Nanobody substitutions against ribosome-binding factor A

The target is bacterial ribosome-binding factor A: MPGYRLDRLTEDIKRELSDIVRGLKDPRISGLVSIVRVDVSNDLSYAKVYVSAVGGDTAQAVEGLKSAAGFARKTLSARLHVRKTPELRFVADDSMEHSAHIAHLLQDIKKDEEHGQI

The starting nanobody, numbered sequentially like the target, is: EVQLLESGGGEVQPGGSLRLSCAASGFTLSTGIMSWYRQAPGKQREWVSTINLGGSTNYAESVKGRFTISRDNAKNTLYLQMSSLRAEDTAVYYCAAVLPKGGGSVLVLGNVRVYWGQGTLVTVKP

The two are predicted to dock like this:
Amino acid sequence: MPGYRLDRLTEDIKRELSDIVRGLKDPRISGLVSIVRVDVSNDLSYAKVYVSAVGGDTAQAVEGLKSAAGFARKTLSARLHVRKTPELRFVADDSMEHSAHIAHLLQDIKKDEEHGQI
Amino acid sequence: EVQLLESGGGEVQPGGSLRLSCAASGFTLSTGIMSWYRQAPGKQREWVSTINLGGSTNYAESVKGRFTISRDNAKNTLYLQMSSLRAEDTAVYYCAAVLPKGGGSVLVLGNVRVYWGQGTLVTVKP
Repeated sequence: MPGYRLDRLTEDIKRELSDIVRGLKDPRISGLVSIVRVDVSNDLSYAKVYVSAVGGDTAQAVEGLKSAAGFARKTLSARLHVRKTPELRFVADDSMEHSAHIAHLLQDIKKDEEHGQI
Repeated sequence: EVQLLESGGGEVQPGGSLRLSCAASGFTLSTGIMSWYRQAPGKQREWVSTINLGGSTNYAESVKGRFTISRDNAKNTLYLQMSSLRAEDTAVYYCAAVLPKGGGSVLVLGNVRVYWGQGTLVTVKP
């Protein structure tokens, strides 16, 4: 039973961060940003957020995200139904930096819907 | 009301050149990841080239050194300059845009929309 709350929090953080990041205006955050994984510490003091910028500079995207981390945490706190919102620590994940990955995503969306979400 | 309209296709001899255009409306071209795709008869649609938000470009191995993707933000138009054309380049060429869902500024996986043009035919005659 203890793992259910942490797993749900992790999913909620990933979903809400995806929307928050979409609204950021830092030009260092370019390419197709993927929140690859979120690891929340057991005491909820921090969350490691692994990101990749497919077709962009992942290192620069991480720097932009770091500069917005306080804003993102405040926004996340307002949206989540938890007593403690973890400090966000953005780290680079370079596993998804390949241009062919974007091509793959576009092919899959064409099969499903003309204006599909990815 | 995002729309993409390709043009500039036609017949060309091997070794020839063409420039394709993709006129965009309903969004600012520089806010999206812009790509060219092509589909030859009887084949699956394949990626050709991408220009990212910061202007960096990538190409499929089969077209490297022969094709150049570019954009003109003042005209809101994407281009594909094709040279040294071969018979295997015969295809319908499509423009595609990956845009933020809901008018955001950053493209995030799970929060993007993809738009396609109707295509322009390029025929390289034997």

Every structure and outcome here is a computer prediction, with nothing measured in the laboratory.

1. The first candidate makes two substitutions in the binder's CDR3 loop: L to Q at position 107 and V to S at position 108. L107 rests on target L32 and forms a backbone hydrogen bond with V33, while V108 sits against target S18, V21 and R22. Against the starting design, our incumbent, the pair likely loses heavily on binding. No reliable pose emerges. Losing hydrophobic contact is a plausible cause, though neither substitution can be singled out.

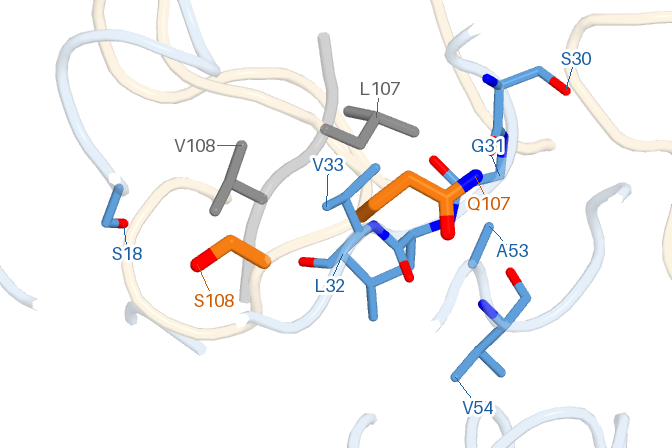
L to Q at 107 and V to S at 108 are overlaid on the earlier pose, with old side chains gray, new ones orange and target residues, including S18, L32 and V33, blue. Here and below, any dashes link polar atoms that lie close in one sampled model; the discussion ignores those that don't recur across predictions.

2. Next come T to D at position 31 in CDR1 and N to K at framework position 58. T31 has no steady partner, and N58 touches target S99. The model suggests that affinity stays about where it was, so the incumbent remains. D31 also lacks a partner, K58 only grazes target G55 and G56, and binder G103 gains a backbone hydrogen bond to target R22.

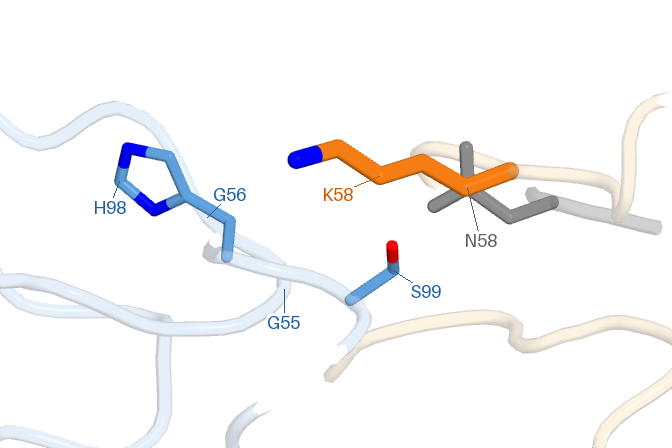
N to K at 58 is shown with target G55, G56 and S99.

3. This candidate changes R to K at position 113 in CDR3, where arginine brushes target H115 and G116. Its predicted binding ties with that of the incumbent, which stays. Lysine brushes only H115, suggesting that a charge-preserving swap at the interface edge matters little.

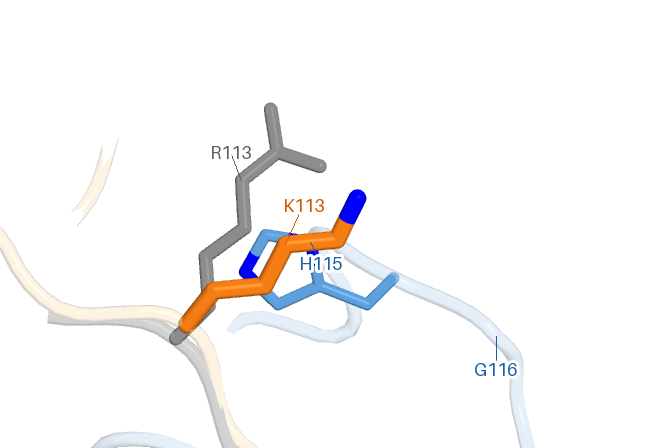
R to K at 113 is shown with target H115 and G116.

4. V to Y at position 108 replaces the valine lying against target S18, V21 and R22. The modelled interaction suffers greatly, and the candidate is dropped. It has no dependable pose, perhaps because an aromatic ring cannot fit against this target helix.

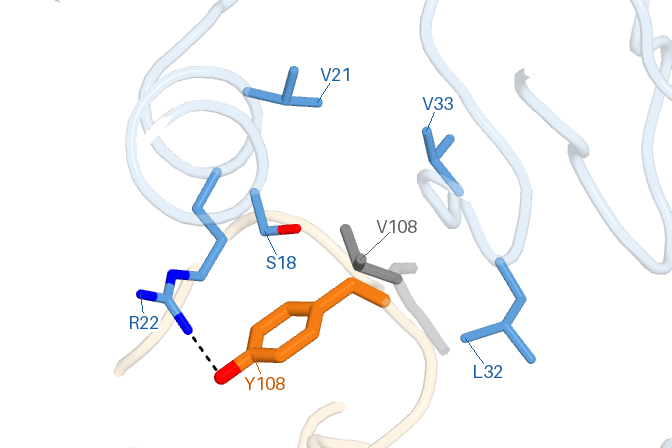
V to Y at 108 is shown with target S18, V21 and R22.

5. S to K at position 105 alters a CDR3 residue whose backbone hydrogen-bonds to that of target R22. The computed verdict is reduced binding, so serine stays. Lysine keeps that bond and leans on target K25, where like charges may repel. Elsewhere, binder R113 gains a salt bridge to target E114, but binder K101 and G110 lose hydrogen bonds to target Q117 and I118, respectively.

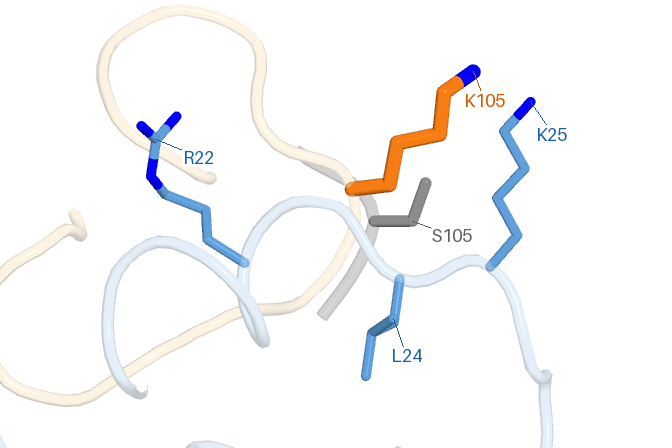
S to K at 105 is shown with target R22, L24 and K25.

6. V to D at position 98 replaces a CDR3 valine resting on target L106. Placed in the incumbent, it seems strongly unfavorable to predicted binding and is discarded. The binder cannot be placed with confidence, probably because burying a charge against leucine is costly.

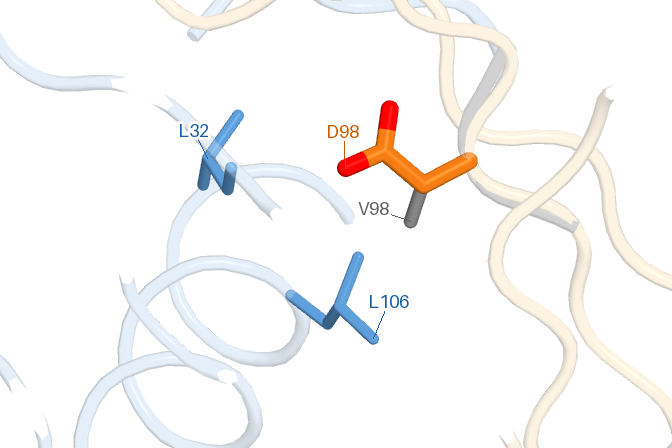
V to D at 98 is overlaid on the earlier pose beside target L32 and L106.

7. T to D at position 31 returns, now with N to W at position 58. Of the old residues, only N58 has a steady contact, with target S99. The pair is predicted to tie on binding with the incumbent, which stays. D31 remains unengaged and W58 meets target G55, while some packing on target Q117 and I118 disappears. Position 58 appears to tolerate very different side chains.

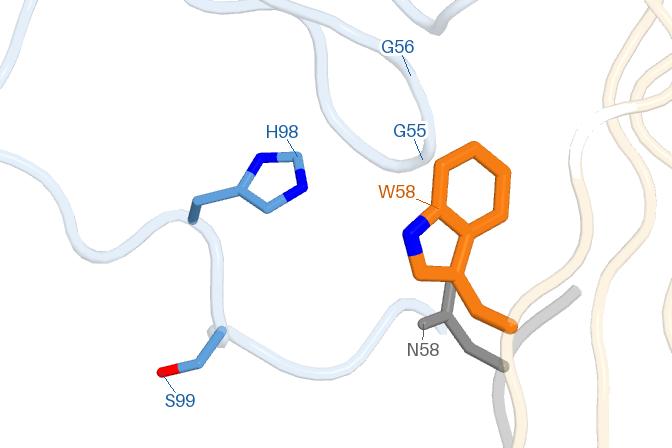
N to W at 58 is shown with target G55, G56 and S99.

8. This candidate combines L to S at position 53 in CDR2 with V to L at position 114 in CDR3. L53 grazes target G31, and V114 rests on target L106 and I109. The model suggests higher affinity than before, making this the new incumbent. S53 has no steady contact, and L114 only skims target L106, I109 and E113. The pose shifts, bringing binder L109 onto target I109, while binder G110 and N111 lose their backbone bonds to target I118. The reseating may help, but the contacts offer no clear explanation.

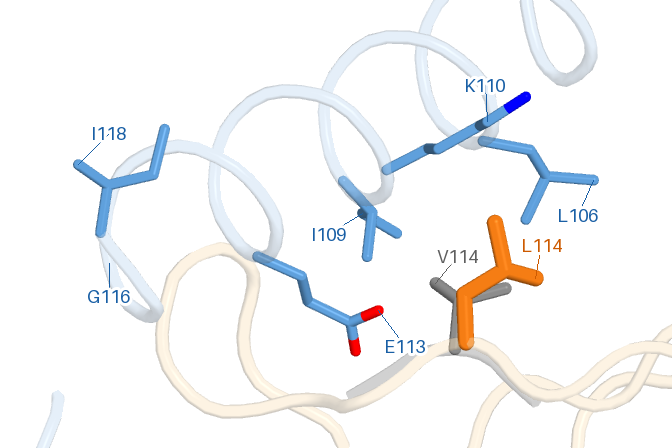
V to L at 114 is shown with target L106, I109 and E113.

9. Next are G to D at position 103 and V to I at position 106, both in CDR3. G103 brushes target R22, while V106 nestles among target V21, R22, L24, I29 and V33. Predicted binding is level with the incumbent, so neither is kept. In a shifted pose, D103 forms a salt bridge with target R22, and I106 retains all of valine's partners except V33. The bridge may add little, or the two effects may cancel.

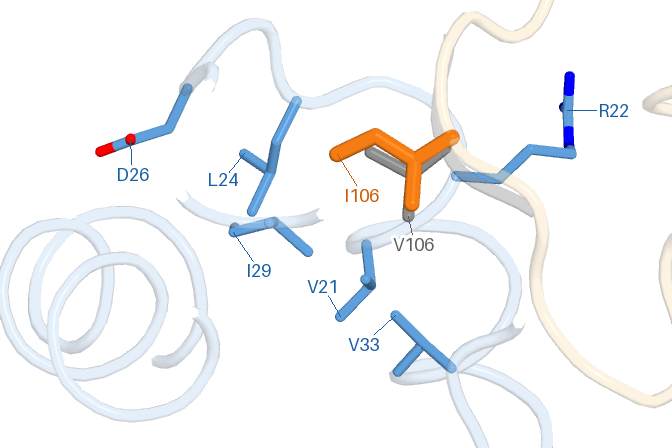
V to I at 106 is shown with target V21, R22, L24, I29 and V33.

10. G to Y at position 103 accompanies L to S at position 109. The glycine lies lightly against target R22, while the CDR3 leucine contacts target S34 and I109 and bonds to the backbone of V33. The modelled interaction suffers, and the incumbent stands. The pose shifts, and Y103 hydrogen-bonds to target D19 and R22. S109 keeps target V33 and S34 but loses I109, a hydrophobic contact that may be worth more than the new bonds.

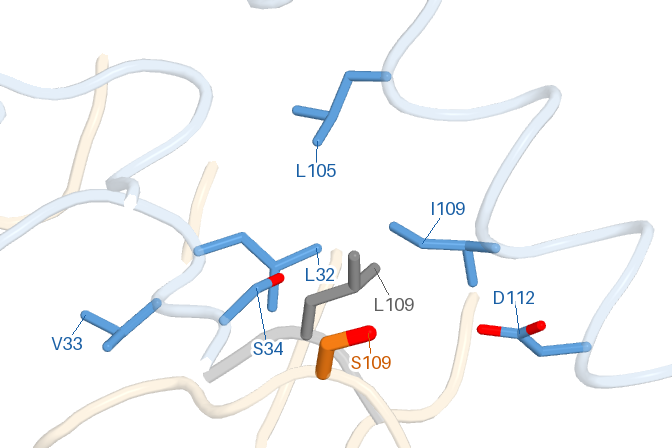
L to S at 109 is shown with target V33, S34 and I109.

11. G to Q at position 103 and L to M at position 109 replace the same glycine near target R22 and leucine on target S34 and I109. The computed verdict is essentially unchanged binding, and neither is adopted. Q103 makes a backbone hydrogen bond to target R22. M109 keeps leucine's contacts and adds target L32 and L105, consistent with a preference for a long hydrophobic side chain here.

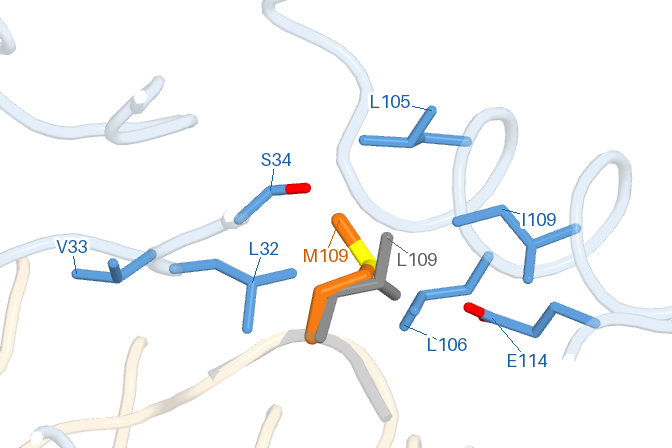
L to M at 109 is shown with target L32, S34, L105 and I109.

12. This candidate changes S to Q at position 105 and V to N at position 112 in CDR3. In the incumbent, S105 hydrogen-bonds to target R22 and K25, and V112 rests on target L32. The pair seems highly unfavorable to predicted binding and is set aside. No trustworthy pose results. Crowding at 105 or a polar group against target L32 could each be responsible.

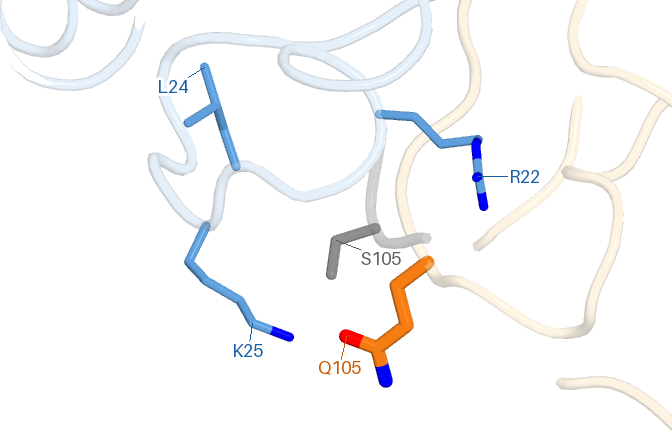
S to Q at 105 is overlaid on the earlier pose beside target R22, L24 and K25.

13. V to D at position 108 revisits the valine on target S18, V21 and R22. It is expected to lose badly on binding against the incumbent, so valine stays. The prediction settles on no convincing pose. Although target R22 offers an opposite charge nearby, this spot appears to need nonpolar contact.

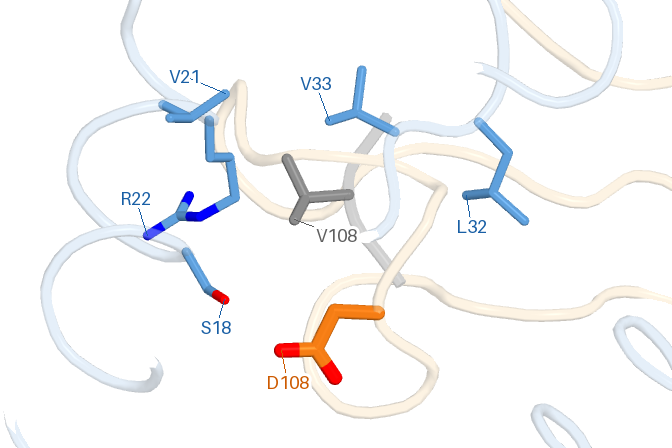
V to D at 108 is overlaid on the earlier pose beside target S18, V21 and R22.

14. N to Y at position 111 replaces a CDR3 asparagine touching target R22. The model suggests that affinity rises, and Y111 joins the incumbent. Tyrosine contacts target S18 as well as R22, so its broad ring probably helps by covering more of the helix surface.

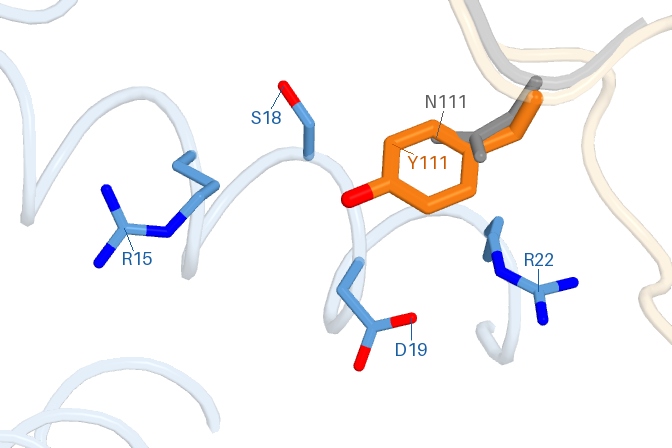
N to Y at 111 is shown with target R15, S18, D19 and R22.

15. V to I at position 108 is paired with the reversion L to V at position 114. V108 sits on target S18, V21 and R22, and L114 skims target L106. In predicted binding, a large advantage goes to the incumbent, which is retained. Yet I108 adds target V33, and V114 settles onto target L106 and I109, so lost contacts do not explain the result. An extra methyl group at 108 may strain the fit, or the reversion may undo an earlier gain.

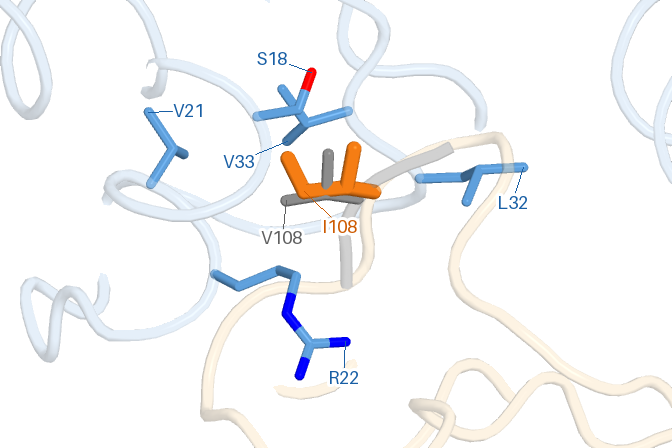
V to I at 108 is shown with target S18, V21, R22 and V33.

16. I to L at position 33 in CDR1 comes with V to I at position 106. I33 touches target G31 and L32, and V106 lies among target V21, R22, L24, I29 and V33. The modelled interaction benefits, and both substitutions enter the incumbent. L33 now meets target L105, while I106 keeps target R22, L24 and I29 but loses its backbone bond to R22. Binder S105 trades its hydrogen bond to target K25 for one to the L24 backbone. Since I106 appeared in an earlier tie, L33 may be the contributor, but no candidate isolates it.

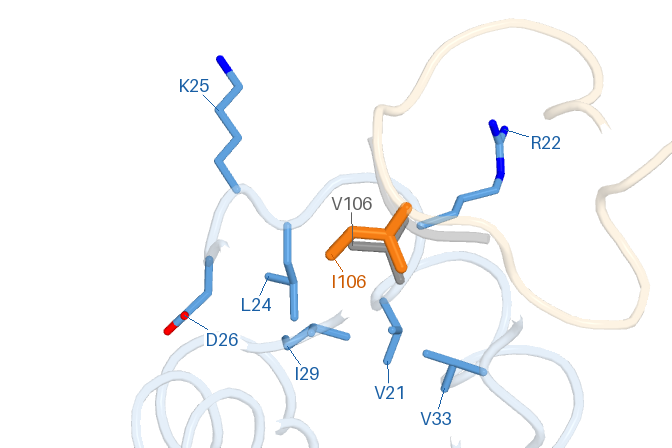
V to I at 106 is shown with target R22, L24 and I29.

17. This candidate makes V to W at position 98 and Y to N at position 111. V98 now rests on target I109, and Y111 covers target S18, D19 and R22. The computed verdict is sharply reduced binding, so the incumbent holds. W98 reaches target L32, L106 and I109, but binder L109 loses target I109, and N111 retains only target R22. Removing the tyrosine probably hurts, and tryptophan's bulk may add to the cost.

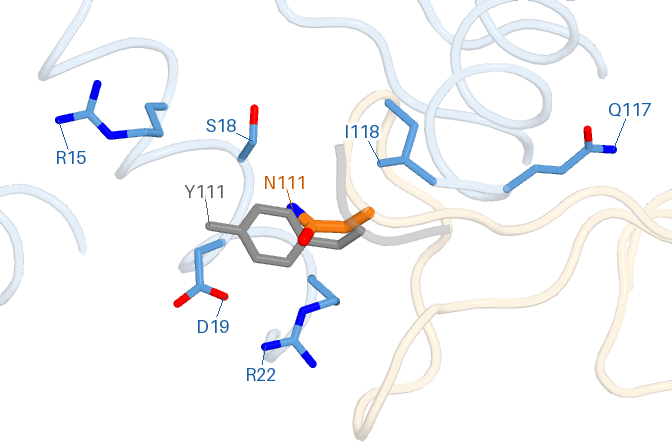
Y to N at 111 is shown with target S18, D19 and R22.

The best design overall is candidate 16, which carries L33, S53, I106, Y111 and L114. Its interface is confidently modelled, and it is predicted to bind far better than the start.

Its sequence is: EVQLLESGGGEVQPGGSLRLSCAASGFTLSTGLMSWYRQAPGKQREWVSTINSGGSTNYAESVKGRFTISRDNAKNTLYLQMSSLRAEDTAVYYCAAVLPKGGGSILVLGYVRLYWGQGTLVTVKP

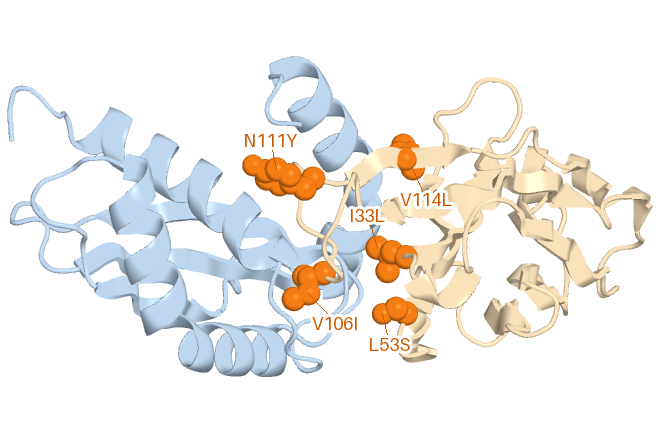
The final complex shows the target in pale blue, the binder in pale orange and the side chains that differ from the start as orange spheres.

The predictions favor a binder that lays a largely hydrophobic CDR3 across the target's S18 to R22 helix segment and L32 to S34 strand, with binder L107 and L109 hydrogen-bonding to the backbone of target V33. On the binder, they favor valine at 108, valine or isoleucine at 106, leucine or methionine at 109, and a small serine at 105. Tyrosine at 111 is the only gain traced to a single substitution. Nonpolar binder residues at 33, 98, 112 and 114 appear to suit the target helix bearing L105, L106 and I109, which framework Y37, W47 and W116 also contact.

Binder positions 31, 58 and 113 look tolerant, and new polar bonds from 103 bring no evident gain. The predictions argue against aspartate at 98 or 108, tyrosine at 108 and lysine at 105. With less certainty, because the substitutions came in pairs, they also discourage polar residues at 107, 109 and 112, tryptophan at 98, and even serine or isoleucine at 108.